User: What surface of the YraN family protein from Luteibacter does this nanobody cover?

Target: MHENIRSTLARRVIGDRYEDAARLYLEDHGLRFVRANFLCRFGEVDLVMLEREVLVFIEVRYRRSGSYGGALASVTKAKQQRLISTAHVWFAAHPWDAGRPCRFDVMAFEGDTVEWVRGAFDA

Starting nanobody: QVQLQESGGGLVQAGGSLRLSCAASGSISSDNSMTWYRQAPGKQREWVATMFEFGLTLYASSVEGRFTLSRDNAKNTVYLQMNSLKPEDTAVYYCNLKQDGDGYWGQGTQVTVSS

Backbone model:
């Protein structure tokens, strides 16, 4: 019980750090920060950002070197569906964004390398 | 309380190298991140590079391949090795430490790259 609580907290702290890293990287590439950790009953989006008029929903992943294929392969179909559902909740909660185009990106950190897949999957 | 001291700045010719140091003292958590920023006159402060406690390092695209972070944990010091310096790298370089939700800043060190 105590080990589960500590382990869950440690994973959340590590995840927040990779979200910070992703935000720094994406801001350096011209995206503007909107929201971190948008949570609803269907799932969570790690980062919501703007690239010009495009609302970008970003999944942030960390992997050990050589553990998996590319960044997109590390996001299962089930996870993709939860992200799409969460994005729908975003638009319902933020009607002023309803006319914006959107896309889903994946950022994967592997060792010291970063892989950024723009438009990794379609709704 | 945390105190940061930058050092290693100076005047260097384009193509040259410098190594900046950021020494941290006080109550340093093992779960910290150390970031370098720089600010040129009349410009906004810009991110240069970050080292996370778990080993991930990130660099701004303007410095990637030329700048390298390293850390000496025994001295609580982070180093920024700056190679192939350009006049555009001229700025005051600041280190920032984040731990436990708090951020601490050094006073900065001037780097001037002459053409």
């Amino acid at each position: 019980m105590h080990e589960n609580i500590r382990s869950t907290l440690a994973r959340r702290v590590i995840g927040d750090r990779y979200e910070d890293a992703a935000r720094l990287y994406l801001e350096d590439h011209g995206l503007r920060f909107v929201r971190a950790n948008f949570l609803c009953r269907f799932g969570e989006v790690d980062l919501v950002m703007l690239e010009r008029e495009v609302l970008v929903f970003i999944e942030v992943r960390y992997r050990r070197s050589g553990s998996y294929g590319g960044a997109l392969a590390s996001v299962t179909k089930a996870k993709q569906q939860r992200l799409i559902s969460t994005a729908h909740v975003w638009f319902a909660a933020h009607p002023w964004d309803a006319g914006r185009p959107c896309r889903f990106d994946v950022m994967a950190f592997e060792g010291d390398t970063v892989e950024w897949v723009r438009g990794a999957f379609d709704a | 309380q945390v105190q940061l001291q930058e050092s290693g700045g100076g005047l260097v010719q384009a193509g040259g190298s410098l190594r900046l140091s950021c020494a941290a003292s006080g109550s340093i958590s093992s779960d910290n991140s150390m970031t370098w920023y720089r600010q040129a006159p009349g410009k906004q402060r810009e991110w240069v590079a970050t080292m996370f406690e778990f080993g991930l390092t990130l660099y701004a695209s303007s410095v990637e391949g030329r700048f390298t972070l390293s850390r000496d944990n025994a001295k609580n010091t982070v180093y920024l090795q700056m190679n192939s310096l350009k006049p555009e790298d001229t700025a005051v370089y600041y280190c920032n430490l984040k731990q436990d939700g708090d951020g601490y800043w050094g006073q900065g060190t001037q780097v001037t790259v002459s053409s």

Model: It covers a helical face bearing the target's Arg17, Tyr18, Ala21, Leu24 and Asp28, plus strand residue Phe109 and loop residue Asp112. The binder's CDR2 supplies most contacts, helped by framework residues Trp47 and Ser61. Numbering is sequential along each chain, with no antibody scheme. The structures are predictions, and every verdict on binding is computed from them rather than measured.

User: What does the binder mutation L56I do?

Model: It is predicted to boost binding and becomes the baseline, the design on which further mutations are made. In CDR2, leucine lies against the target's Tyr18, Phe109 and Asp112, while isoleucine trades Tyr18 for Gly111. The pose shifts, bringing binder Tyr37, Trp47 and Phe52 against target Leu24, Tyr25 and Tyr18, respectively, though some contacts with target Arg17 disappear. The benefit may come from this broader aromatic packing.

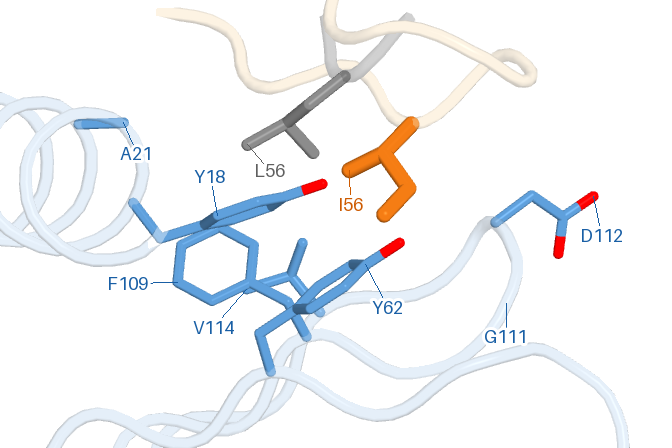
L56I near target Tyr18, Phe109, Gly111 and Asp112, with the old side chain gray, the new one orange and target residues blue. Here and below, any dashes link polar atoms that lie close in one sampled model; a bond that most other predictions lack is treated as absent in the text.

User: And F52L?

Model: This variant is expected to be a stronger binder, so it is the new baseline. Both side chains at this CDR2 position meet target Arg17, Tyr18, Ala21 and Phe109. Leucine keeps the patch hydrophobic with less bulk, which may allow the new hydrogen bond between binder Glu53 and target Tyr18.

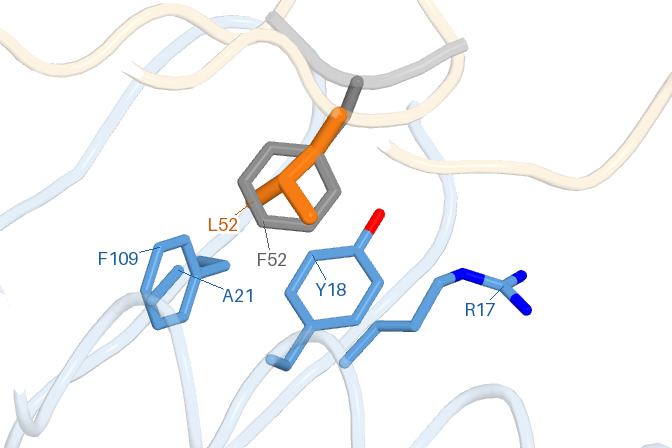
F52L among target Arg17, Tyr18, Ala21 and Phe109.

User: What about S30D in CDR1?

Model: Predicted binding is about the same, and the baseline stays. Neither serine nor aspartate makes lasting contact, so the added charge seems to lack a partner. Binder Glu53 gains packing against target Tyr18, without evident benefit.

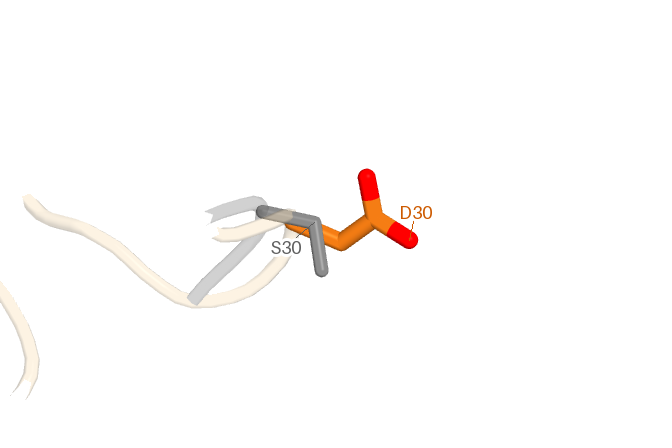
S30D, with no target residue near enough to draw.

User: How does Y59G fare?

Model: It leaves expected binding essentially unchanged and is not kept. This CDR2 tyrosine only grazes target Tyr25, and glycine has no steady contact. The ring appears dispensable, even though neighboring binder Leu58 loses touch with target Ala21.

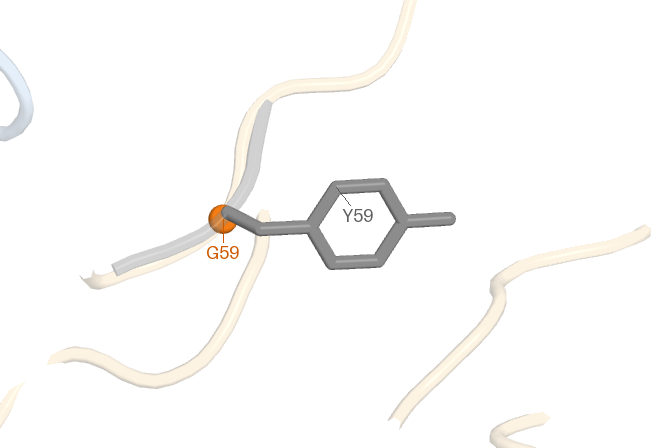
Y59G, with no target residue within drawing range.

User: What happens with G101V in CDR3?

Model: Modelled binding holds level, so Gly101 remains. Valine adds hydrophobic bulk but, like glycine, merely brushes target Val13, probably burying too little surface to matter.

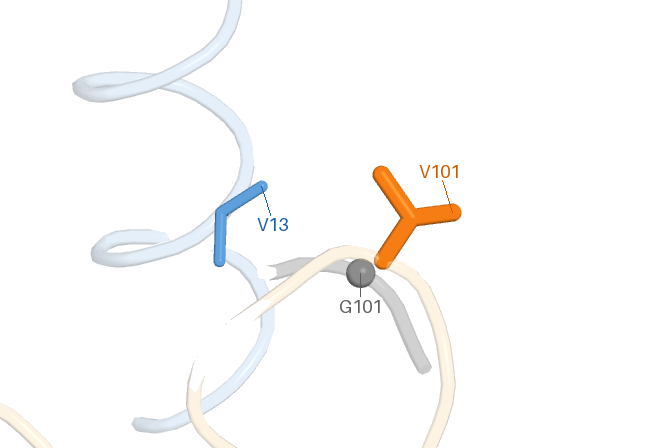
G101V beside target Val13.

User: And S33A?

Model: No real change in binding is predicted, and the baseline stands. In CDR1, alanine rests against target Arg17, which serine hardly reaches. Binder Lys98 meanwhile loses its contact with that arginine, so the effects may cancel.

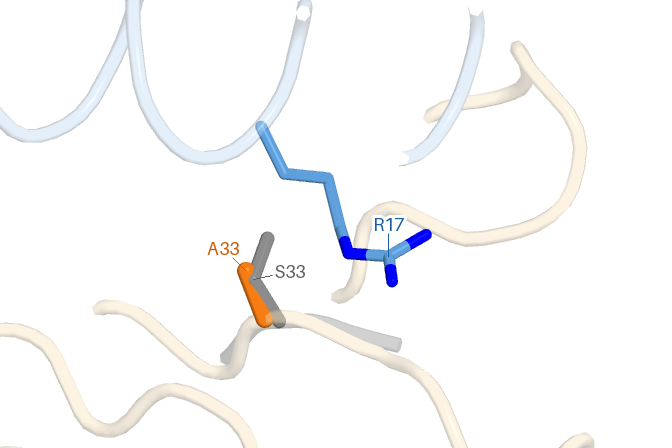
S33A beside target Arg17.

User: What do F54G, I56A and G103D do together?

Model: They are predicted to boost binding, and all three enter the baseline. Binder Phe54 leans on target Arg64, whereas Gly54 forms a backbone-to-backbone hydrogen bond with target Asp112. Ala56 retains target Asp112 but gives up Phe109 and Gly111. Position 103 in CDR3 has no steady contact either way.

Elsewhere, binder Glu53 swaps its hydrogen bond to target Tyr18 for packing, and binder Lys98 reaches target Asp20. Smaller side chains may let CDR2 settle against the target loop, but no single mutation can be credited.

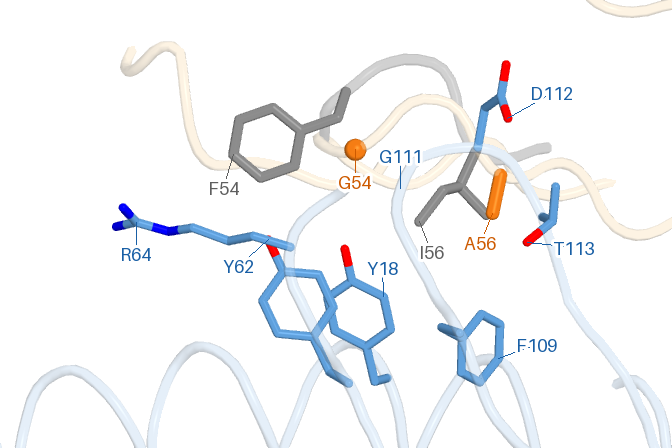
F54G and I56A near target Arg64, Phe109, Gly111 and Asp112.

User: What about G55H?

Model: It is predicted to diminish binding, so Gly55 stays. Either residue only skims target Gly111 and Asp112. Binder Ser33 gains contact with target Arg17, while binder Gly54 loses its backbone bond. Histidine may disturb a CDR2 turn suited to flexible glycine, though the contacts alone do not settle the cause.

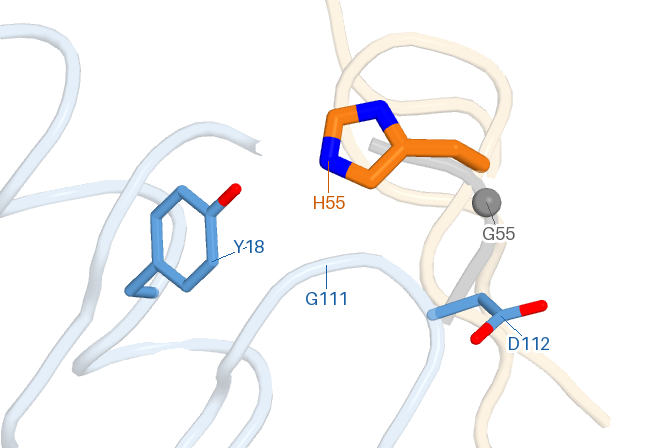
G55H near target Tyr18, Gly111 and Asp112.

User: How does the combination T50R, L58H and Q99T do?

Model: This variant is expected to be a much weaker binder and is set aside. In the baseline, CDR2's Leu58 nestles among target Ala21, Tyr25, Phe109 and Val114. Thr50, also in CDR2, lightly touches target Ala21 and Leu24, and CDR3's Gln99 grazes target Arg17. The variant cannot be placed reliably, so its contacts are unknown. Charged or polar groups facing a hydrophobic surface are a plausible cause.

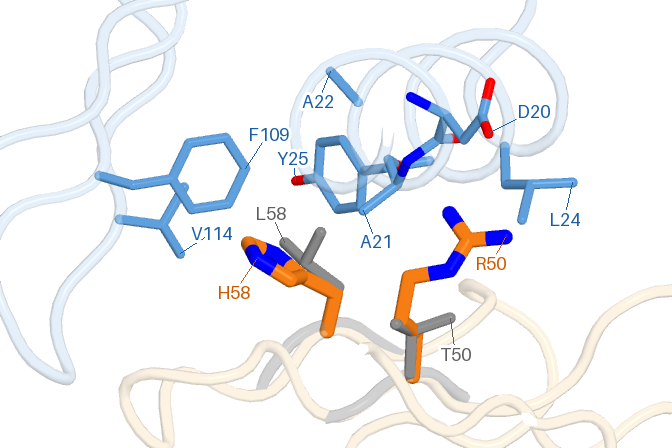
T50R and L58H laid onto the baseline pose, near target Ala21, Leu24, Tyr25, Phe109 and Val114.

User: And L58G alone?

Model: It is predicted to diminish binding sharply, and leucine stays. Glycine has no side chain to cover target Ala21, Tyr25, Phe109 and Val114, which probably explains the drop. Binder Ala56 gains a backbone hydrogen bond to target Gly111, but binder Gly54 and Lys98 lose their links to target Asp112 and Asp20, respectively.

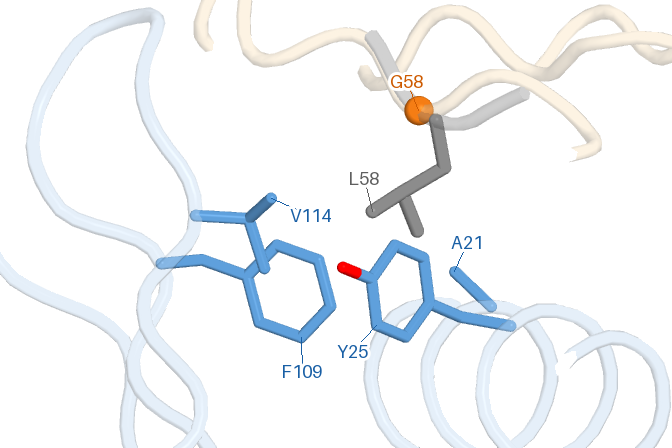
L58G facing target Ala21, Tyr25, Phe109 and Val114.

User: What does E53T do?

Model: A weaker binder is expected, so it is not adopted. The CDR2 glutamate forms a salt bridge with target Arg17 and lies against Tyr18, while short, neutral threonine does neither. Binder Gly54 also loses its backbone bond. New contacts from binder Asp31 to target Ile14 and Arg17 apparently fail to make up the difference.

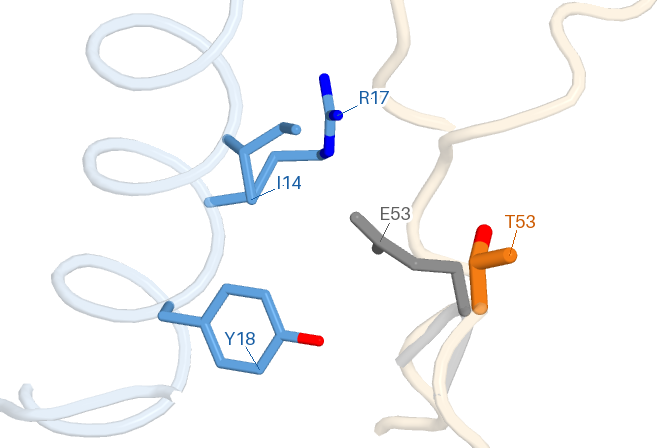
E53T near target Ile14, Arg17 and Tyr18.

User: How about Y59Q?

Model: Computed binding hardly moves, and the baseline is retained. Tyrosine and glutamine both just brush target Tyr25 and His29. As with glycine here, the result suggests a peripheral side chain.

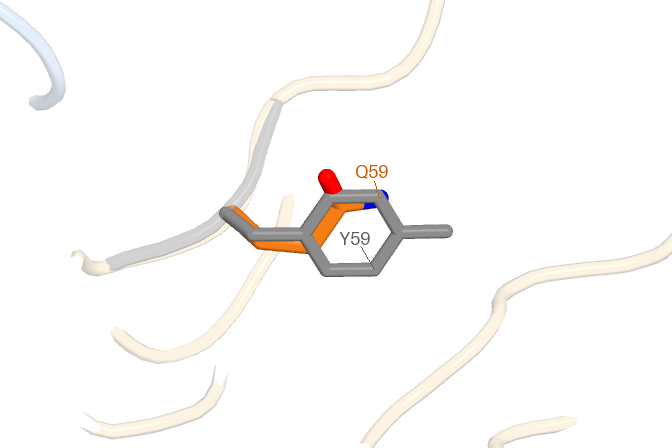
Y59Q, with no target residue close enough to show.

User: What comes of D31E, N32L and L58E together?

Model: They are predicted to diminish binding greatly, and none is kept. Asp31 and Asn32 in CDR1 make only glancing contact with target Arg17, whereas binder Leu58 covers the hydrophobic patch. No trustworthy pose emerges for the variant. Burying a glutamate on that patch would probably be costly, although the CDR1 mutations may contribute.

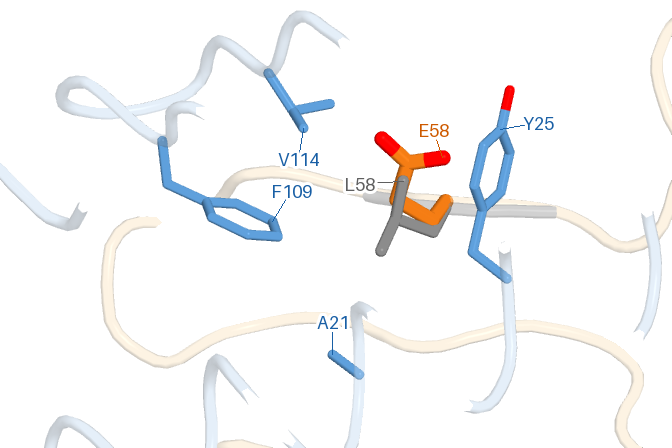
L58E laid onto the baseline pose, facing target Ala21, Tyr25, Phe109 and Val114.

User: And E53I?

Model: This is expected to be a far weaker binder, so Glu53 remains. Isoleucine cannot pair with the charge of target Arg17 and makes no lasting contact with Tyr18. The backbone bond from binder Gly54 disappears too. Together with threonine, it suggests that this position needs glutamate's charge or reach, or tolerates branching near the backbone poorly.

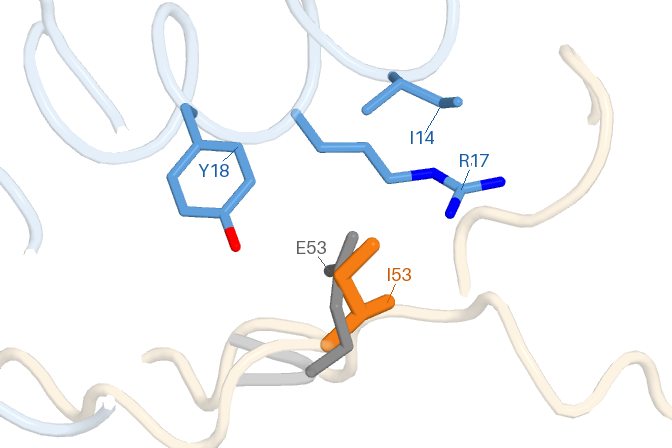
E53I near target Ile14, Arg17 and Tyr18.

User: What about L58N?

Model: Binding is predicted to diminish steeply, leaving the baseline as it is. Asparagine is close to leucine in size, but its polar amide is probably a poor match for target Ala21, Tyr25, Phe109 and Val114. With no dependable pose for the variant, that inference rests on leucine's contacts.

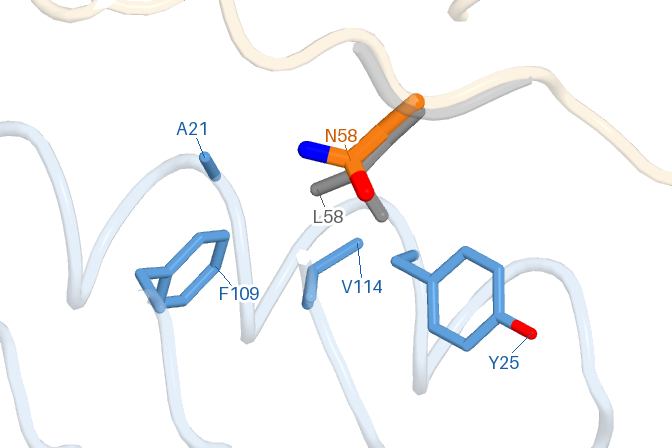
L58N laid onto the baseline pose, near target Ala21, Tyr25, Phe109 and Val114.

User: How does G54A fare?

Model: It is expected to bind about equally well, and glycine stays. Alanine loses the backbone hydrogen bond to target Asp112 and rests against Gly111 instead. Either the new packing compensates or that bond matters little on its own.

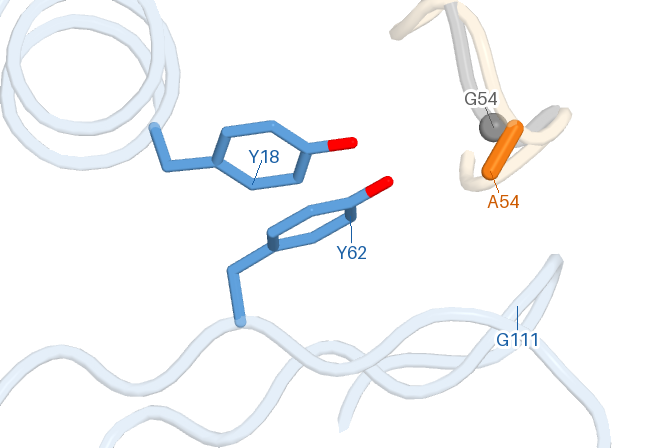
G54A near target Tyr18, Tyr62 and Gly111.

User: And N32Q, L52F and Y59L together?

Model: The variant is expected to be a much weaker binder and is not carried forward. Binder positions 32 and 59 keep their faint contacts. Phe52 meets target Tyr18, Ala21 and Phe109 but loses leucine's contact with Arg17. Binder Glu53 loses its salt bridge and packing, and binder Lys98 leaves target Asp20, while binder Asp31 and Leu58 gain contacts with target Arg17 and Met107, respectively. The larger ring may displace Glu53, consistent with the earlier preference for Leu52, but this variant does not isolate it.

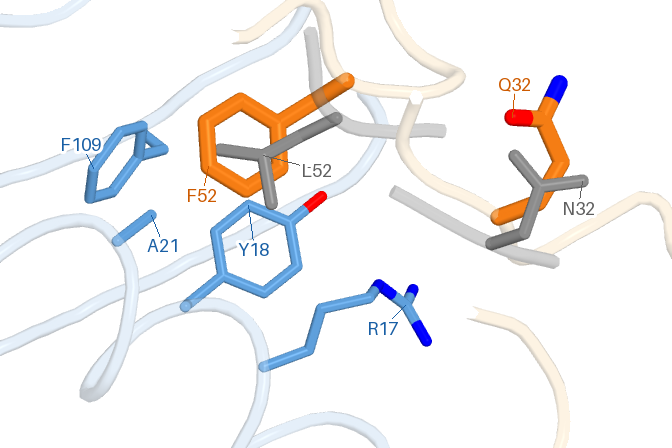
L52F and N32Q with target Arg17, Tyr18, Ala21 and Phe109.

User: Which design is best overall?

Model: The baseline carrying F52L, F54G, L56A (by way of isoleucine) and G103D. It is expected to be a much stronger binder than the starting nanobody, and its interface is modelled with confidence.

Final sequence: QVQLQESGGGLVQAGGSLRLSCAASGSISSDNSMTWYRQAPGKQREWVATMLEGGATLYASSVEGRFTLSRDNAKNTVYLQMNSLKPEDTAVYYCNLKQDGDDYWGQGTQVTVSS

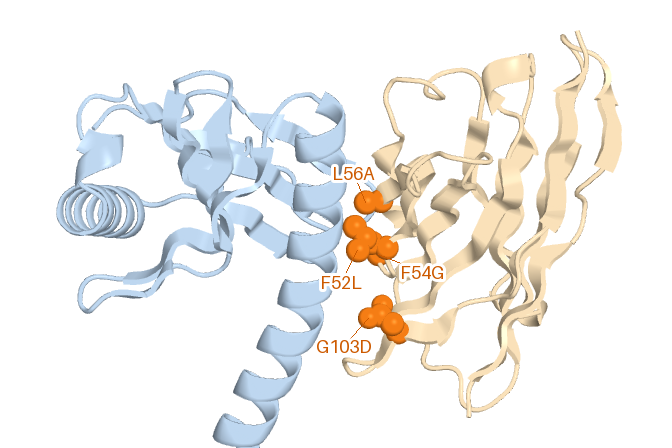
The final complex, with the target pale blue, the binder pale orange and side chains that differ from the start as orange spheres.

User: What does this target want from a binder?

Model: The predictions favor a hydrophobic CDR2 center with a charge pair beside it. Binder Leu58 covers target Ala21, Tyr25, Phe109 and Val114. At binder position 52, leucine suits target Arg17, Tyr18, Ala21 and Phe109 better than phenylalanine does, and binder Glu53 pairs with target Arg17. Small binder residues fit beside the target loop: glycine or alanine at 54, glycine at 55 and alanine at 56.

Around this center are contacts that no mutation tests directly. Binder Tyr37 and Trp47 lay aromatic rings on target Leu24, binder Ser61 hydrogen bonds to target Asp28, and binder Lys98 lies along target Arg17 and Asp20.

The single mutations at binder positions 30, 33, 59 and 101 make little predicted difference. The predictions argue against emptying position 58 or making it polar, replacing Glu53 with a neutral branched residue, and putting a bulky side chain at 55.